# An antibody interface with a Sulfolobus oxidized purine nucleoside triphosphate hydrolase

The target is oxidized purine nucleoside triphosphate hydrolase from Sulfolobus.

Target sequence: MYTCITLVLNKDKILMIYKKRGLGRGLFSFPGGKVEHGENGKECAIRELKEETMLIAKEVECAGKILFKVDGEDAETMEVYIVRKFEGIPMETDEAIPIWVNIDEIPYDKMWEDDKHWVPLVIEGRKIECEFYFSNNWEKFDGGSCIFK

Starting antibody Fv: VH: DVQLQESGPSLVKPSQTLSLTCSVTGDSISEGYWSWIRKFPGNRLEYMGYVKPRGSPKYNPSLKSRISITRDTSKNQYYLDLNSVTTEDTATYYCANLLGDYWGQGTLVTVSA VL: DIVLTQSPATLSVTPGNSVSLSCRASQSVQAMVHWYQQKSHESPRLLIKAVSSRNSGIPSRFSGSGSGTDFTLSINSVETEDFGMYFCQQFKSSTDTFGGGTKLEIK

Structure prediction before any mutation:
């Protein structure tokens, strides 16, 4: 499965979403979702950002990719994007409440367990290639590693 | 039409384990985050912890090694186990989703000799 | 732990008047505060998400504002069904905490 995720940065703040629906409802995450048929990861990032926050990305940078393995098998490849230039003001949608969060106060305990291992690297401007391991059908996080430049 | 319902004993003796079940209908517990909260006499609310769709549960540090929250996705239920209870654990126990828009009715549990 | 202090502890009001309930955090919680109502013998009811987002089915007379450490729940033209307890909750830290509550009662 292929997915996209977008970190929108504005000075010392990062745009997060507080999810209202679906998997992870009640958590903090970033705009993102599944790559649709006929769409590449960058197109996915632009579409999902608009759908979830109403923002229109002006410049989109690839910041790397993350492979998720579940019970020893490849399960998901997530492409990571950065947006620093955009049009509009984040607005609540049916999917999420966008919240500007201070980069040094990101609520990692209310996020997916892998995020604390890669999000700081991307915020520093690093390009990443990460692998994270889960077992018991996604129920247990077993760690992982990142290579970065 | 998501509904949560607590079930379990209303009376537990000190030093025993308090065990509660939350039954969920109208939503799958495998796709969300599910919490236990308790309300003490005197209207003080305490967040106990939650179970995740991925990764380990999160617990209130004040409950540390006494608490366990688990789930059974085949029954669409999740559970609270609180070990070594004292009379200070007397409270109304609620199950709720993490967002906090769905709550069970609550069940009063009294810890008494 | 982040301590939430709600004031006043009790607020007496005549129906039709407007009120504001205060929640102050011991440190910044940014925009990570929820508001709940709890009436006697009922479960908590989520009113306001993330400072200002009214939950589905909540009347427009309820509104929220604030940021950082100071948060306010406003009720315009209080109705008889609004009497009960009101709690704020922060969800920034690894352990959520609740305020001590404000009792809204008929004057």
């Amino acid at each position: 499965m292929y997915t996209c995720i977008t970190l929108v940065l504005n000075k010392d703040k990062i745009l997060m979403i507080y999810k209202k629906r679906g998997l992870g409802r009640g958590l903090f995450s970033f705009p993102g979702g599944k790559v649709e048929h006929g769409e590449n990861g960058k197109e996915c990032a632009i579409r999902e950002l608009k759908e979830e926050t109403m923002l229109i990305a002006k410049e989109v940078e690839c910041a790397g990719k993350i492979l998720f393995k579940v019970d020893g098998e490849d399960a998901e490849t997530m492409e990571v994007y950065i947006v620093r230039k955009f049009e509009g003001i984040p607005m609540e949608t049916d999917e999420a409440i966008p919240i500007w969060v201070n980069i040094d106060e990101i609520p990692y305990d209310k996020m997916w367990e892998d995020d604390k291992h890669w999000v700081p690297l991307v915020i520093e401007g690093r390009k990443i290639e990460c692998e994270f391991y889960f077992s018991n059908n996604w129920e247990k996080f077993d760690g992982g590693s990142c290579i970065f430049k | 039409d998501v509904q949560l319902q607590e079930s379990g004993p209303s009376l537990v003796k000190p030093s025993q384990t308090l065990s509660l079940t939350c039954s969920v209908t109208g939503d799958s517990i495998s796709e969300g985050y599910w919490s236990w909260i308790r309300k003490f006499p005197g209207n003080r609310l305490e967040y106990m912890g939650y179970v995740k769709p991925r990764g380990s549960p999160k617990y209130n540090p004040s409950l540390k090694s006494r608490i366990s929250i688990t789930r059974d996705t085949s029954k669409n239920q999740y559970y609270l186990d609180l070990n070594s209870v004292t009379t200070e654990d007397t409270a109304t126990y609620y199950c709720a989703n993490l967002l906090g828009d769905y709550w069970g009715q609550g069940t009063l549990v009294t810890v008494s000799a | 732990d982040i301590v939430l202090t709600q004031s006043p502890a009790t607020l007496s009001v005549t129906p039709g008047n407007s009120v504001s309930l205060s929640c102050r955090a011991s440190q910044s919680v940014q925009a990570m505060v929820h508001w709940y109502q709890q009436k006697s013998h009922e479960s908590p009811r989520l009113l306001i998400k993330a400072v200002s987002s009214r939950n589905s089915g909540i009347p427009s007379r309820f509104s929220g504002s604030g940021s950082g450490t100071d948060f306010t729940l406003s009720i315009n033209s209080v109705e008889t069904e609004d009497f009960g307890m009101y709690f704020c909750q922060q969800f920034k830290s690894s352990t959520d905490t609740f305020g001590g509550g404000t009792k809204l009662e008929i004057k």

All structures and binding effects here come from computation, not experiment.

## LC loop 1 and the HC loops

Round 1 tries LC Q30D, which is predicted to impair binding. (HC and LC mark the antibody's heavy and light chains, each numbered sequentially; unmarked residues are the target's.) LC Gln30 rests against Val101 and Asn102, hydrogen bonding to the Asn102 backbone and Glu105. Aspartate trades all this for a salt bridge with Lys13, and probably suffers from placing its negative charge near Glu105. The starting design remains the template.

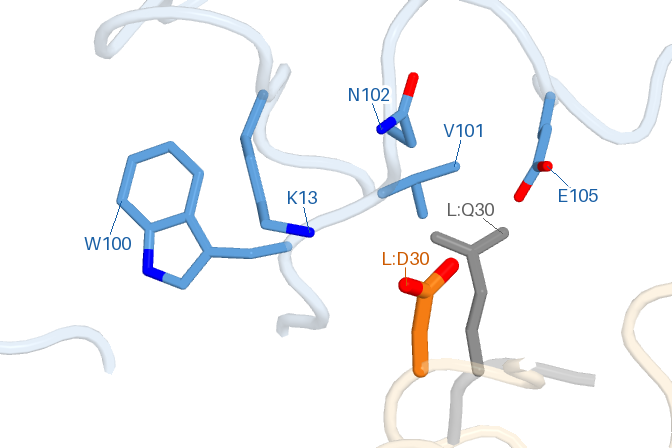
LC Q30D near Lys13, Asn102 and Glu105, with the old side chain gray, the new one orange and target residues blue. Each close-up shows one of several predicted models, with close polar atoms joined by dashes; the text follows the consensus of the predictions, so the two can differ.

In round 2, HC S56D leaves predicted binding about the same. Neither side chain holds a steady target contact, and a backbone hydrogen bond between HC Gly55 and Glu139 disappears at no evident cost. The template stays.

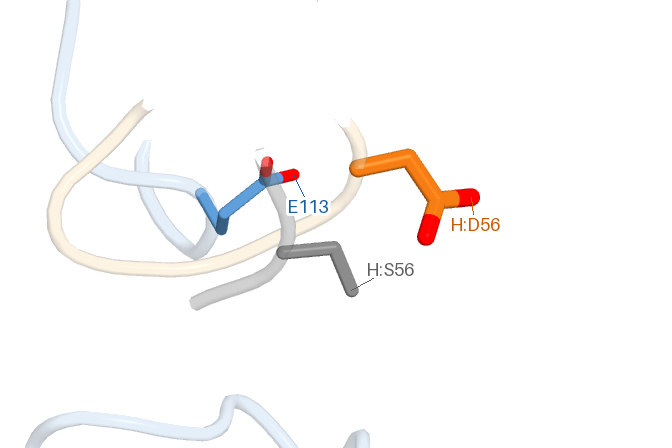
HC S56D beside Glu113.

Round 3 pairs HC N97S with LC M32L, with no appreciable predicted effect. HC position 97 only grazes Arg25 either way. Leucine keeps methionine's contact with Phe28 and exchanges Val101 and Pro107 for Ile99, so either hydrophobic side chain seems to suit this patch. Arg25 switches its salt bridge from HC Asp27 to HC Asp101. Neither substitution is kept.

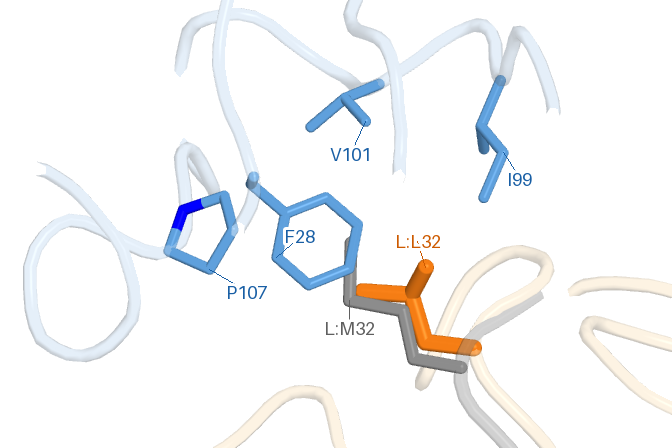
LC M32L among Phe28, Ile99, Val101 and Pro107.

With HC E31S and HC R54V in round 4, predicted binding again holds level. Serine makes a backbone hydrogen bond with Gly24, where glutamate only brushed the target. Valine leaves arginine's partners, Trp112 and Trp138, for Phe134 and the stretch from Glu139 to Phe141. Gains and losses may cancel, and the template is unchanged.

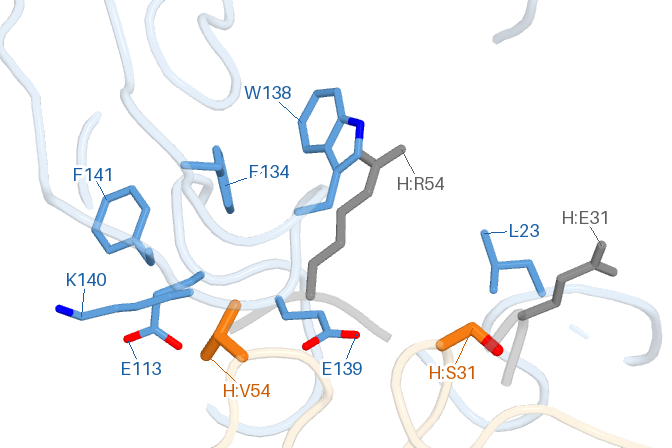
HC R54V and HC E31S with Leu23, Phe134, Trp138 and Glu139 to Phe141.

## Around Asp109, Ile97 and Asn102

Round 5 combines HC Y50S and LC A50R, which are predicted to impair binding severely. In the template, HC Tyr50 lies against Lys110 and hydrogen bonds to the Asp109 backbone, while LC Ala50 touches Ile97. The variant cannot be placed reliably on the target, so its contacts are unknown. Losing the ring or crowding Ile97 could be responsible, and both substitutions are dropped.

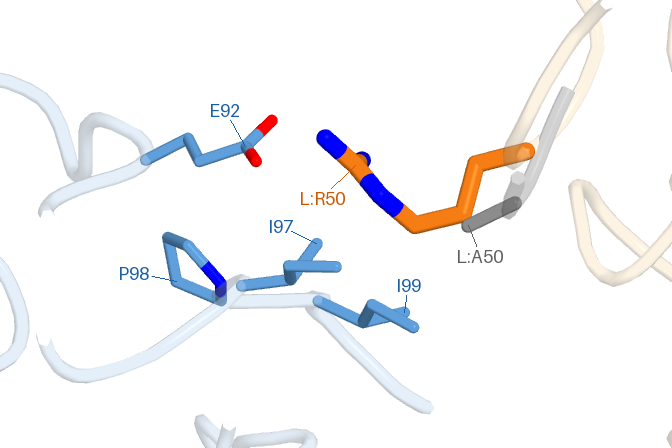
LC A50R near Glu92, Ile97 and Ile99.

HC P57T and LC Q30Y, in round 6, are predicted to improve binding. HC position 57 has no steady contact before or after. Tyrosine preserves glutamine's interactions, adds a hydrogen bond to Asn102 and lays its ring against Glu105. Elsewhere, HC Tyr33 gains a hydrogen bond to the Met111 backbone and HC Lys52 a salt bridge with Asp109. The broader contact at LC position 30 is a plausible cause, though removing proline could also help. This pair enters the template.

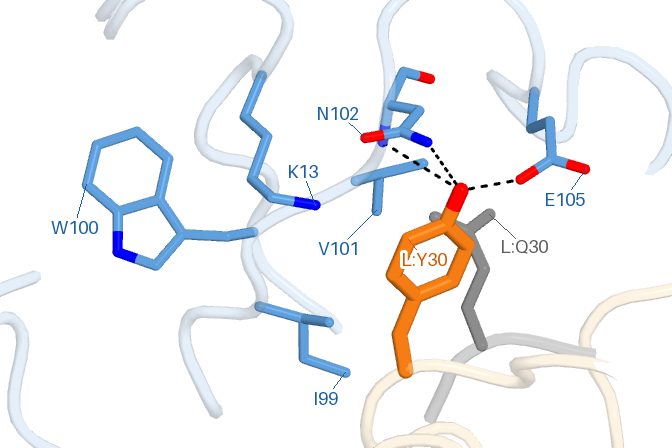
LC Q30Y alongside Val101, Asn102 and Glu105.

## The surface around Tyr18

Round 7 brings HC K58R and HC L99V, a pair predicted to impair binding sharply. Arginine retains the salt bridge with Asp109 but loses lysine's close fit against it. Valine, shorter than leucine, only skims Tyr18 and Arg25. Either loosened contact could matter, so the template keeps both original residues.

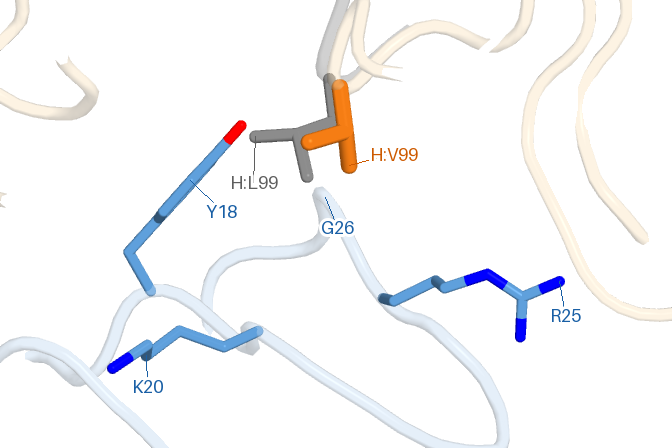
HC L99V facing Tyr18, Lys20, Arg25 and Gly26.

Round 8 tests LC K49V with LC F91Y and is predicted to impair binding greatly. LC Lys49 leans on Lys20 in the template, and LC Phe91 nestles against Tyr18 and Phe28, its backbone hydrogen bonded to Lys110. No dependable complex emerges for the variant. An added hydroxyl may fit poorly among those rings, but the valine could equally be at fault. Both are discarded.

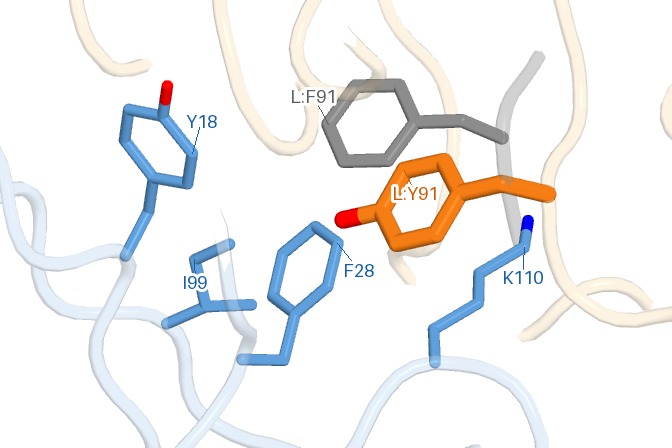
LC F91Y with Tyr18, Phe28, Ile99 and Lys110.

## HC loop 1 and Leu27

In round 9, HC S30A plus HC Y33K is predicted to impair binding. Alanine gives up only a faint touch on Glu139. Lysine loses tyrosine's contact with Leu27 and its bond to the Met111 backbone, and sits loosely near Arg25 and Lys110, where another positive charge is probably unwelcome. LC His34 also lets go of Tyr18. The template stands.

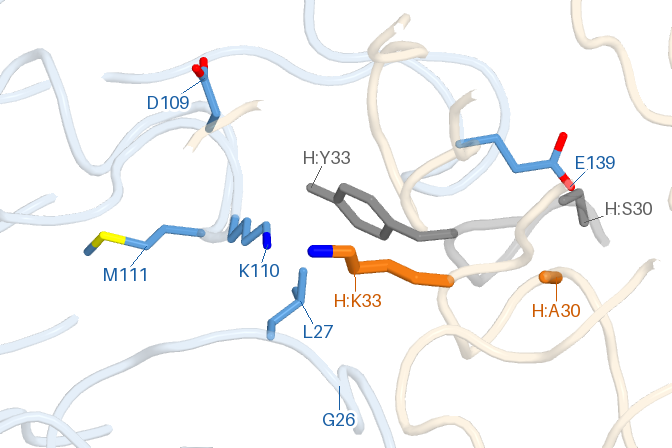
HC Y33K and HC S30A with Leu27, Lys110, Met111 and Glu139.

Round 10 makes HC Y33A alone, and it is predicted to improve binding greatly. Alanine also surrenders tyrosine's interactions, merely brushing Arg25 and Leu27. HC Lys52 takes over at Leu27 and the Met111 backbone, and moves its salt bridge from Asp109 to Glu113. Much of that shift also occurs in round 9, so it cannot be the whole explanation. A small, neutral residue may let the surfaces settle together as neither tyrosine nor lysine does. This becomes the template.

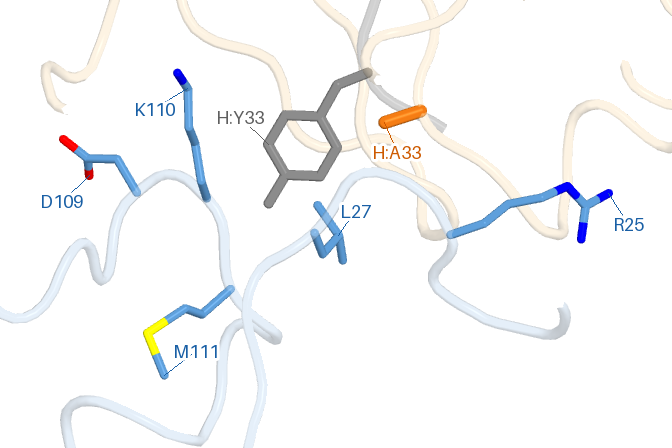
HC Y33A near Arg25, Leu27 and Met111.

## The Arg25 loop and the LC aromatics

For round 11, HC D27N with LC F91D is predicted to impair binding heavily. Asparagine forfeits the salt bridge with Arg25. Aspartate keeps phenylalanine's partners and even hydrogen bonds to Tyr18, but burying a charge among aromatic rings is likely costly. LC Tyr30 also loses its hold on Val101 and the Asn102 backbone. The causes cannot be separated, and neither substitution is kept.

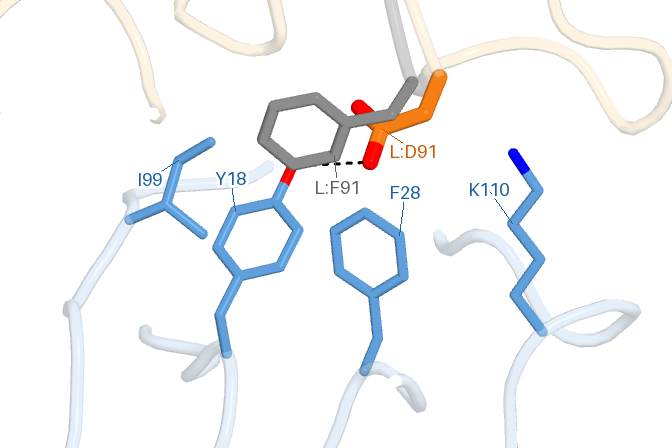
LC F91D beside Tyr18, Phe28 and Lys110.

HC S28Y, in round 12, makes no real difference to predicted binding. Serine scarcely reaches Arg25, and the larger tyrosine finds no lasting partner. The template keeps serine.

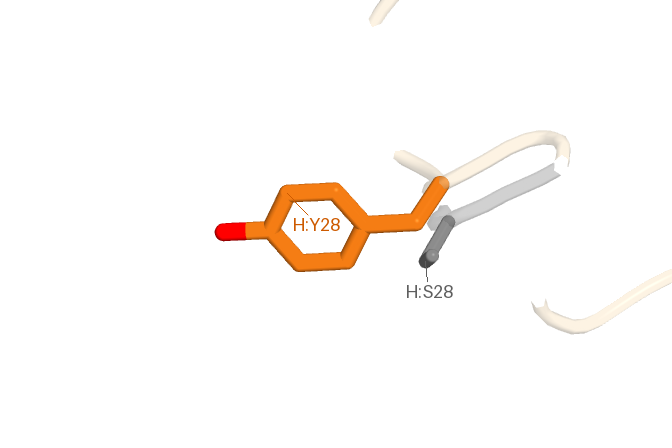
HC S28Y, with no target residue close enough to draw.

Round 13 joins HC D27E to LC Y30F, and predicted binding stays about level. Glutamate maintains the salt bridge with Arg25. Phenylalanine loses tyrosine's hydrogen bonds but still covers Val101, Asn102 and Glu105, suggesting that the ring matters more than the hydroxyl. The template is unchanged.

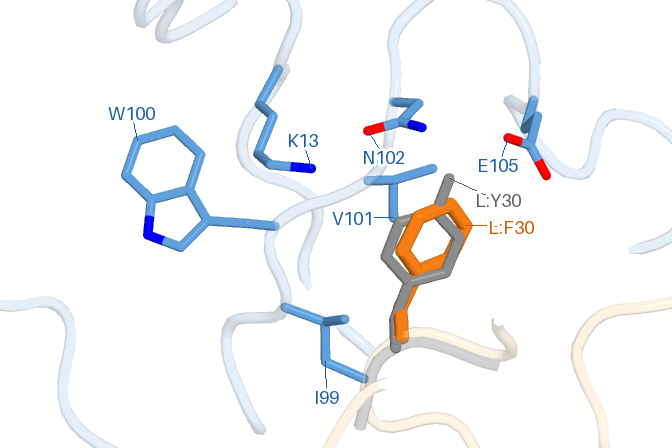
LC Y30F against Val101, Asn102 and Glu105.

Round 14 introduces HC S30T and HC L98M, together predicted to improve binding. Threonine, like serine, only grazes Leu23. Methionine keeps leucine's contact with Gly26 and adds a hydrogen bond from its own backbone to Tyr18, while HC Glu31 gains a backbone bond with Arg25. The loops may seat better, despite LC Lys49 lying near the like-charged Lys20. Both substitutions are kept, though neither can be credited alone.

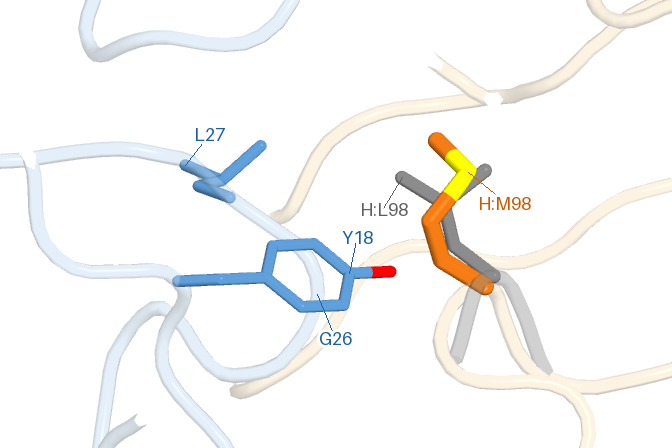
HC L98M near Tyr18, Gly26 and Leu27.

## What the target wants

The best design carries HC S30T, Y33A, P57T and L98M with LC Q30Y. It is predicted to bind far better than the starting antibody, with a confidently modelled interface.

Its sequence: VH: DVQLQESGPSLVKPSQTLSLTCSVTGDSITEGAWSWIRKFPGNRLEYMGYVKPRGSTKYNPSLKSRISITRDTSKNQYYLDLNSVTTEDTATYYCANMLGDYWGQGTLVTVSA VL: DIVLTQSPATLSVTPGNSVSLSCRASQSVYAMVHWYQQKSHESPRLLIKAVSSRNSGIPSRFSGSGSGTDFTLSINSVETEDFGMYFCQQFKSSTDTFGGGTKLEIK

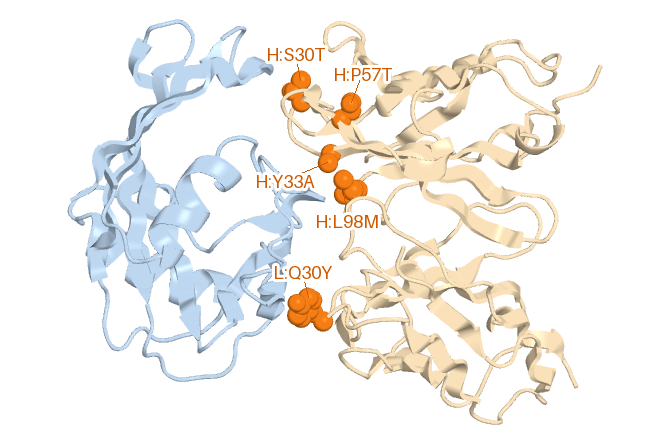
The whole final complex, with the target pale blue, the antibody pale orange and side chains that differ from the start as orange spheres.

The predictions most clearly favor a small, neutral residue at HC position 33, beside Leu27. They also favor an aromatic ring at LC position 30, over Val101, Asn102 and Glu105. The surface around Tyr18, Gly26 and Phe28 appears to want hydrophobic partners: HC Met98, HC Leu99, LC Phe91, and methionine or leucine at LC position 32.

Complementary charges complete the modelled interface. An acid at HC position 27 meets Arg25, HC Lys52 meets Glu113, HC Lys58 meets Asp109, and LC Asp96 meets Lys110, which HC Tyr50 also covers.

The predictions argue against aspartate at LC position 30 and, from paired substitutions only, against lysine at HC position 33, replacing LC Phe91, shrinking HC Tyr50 or Leu99, and putting arginine at LC position 50.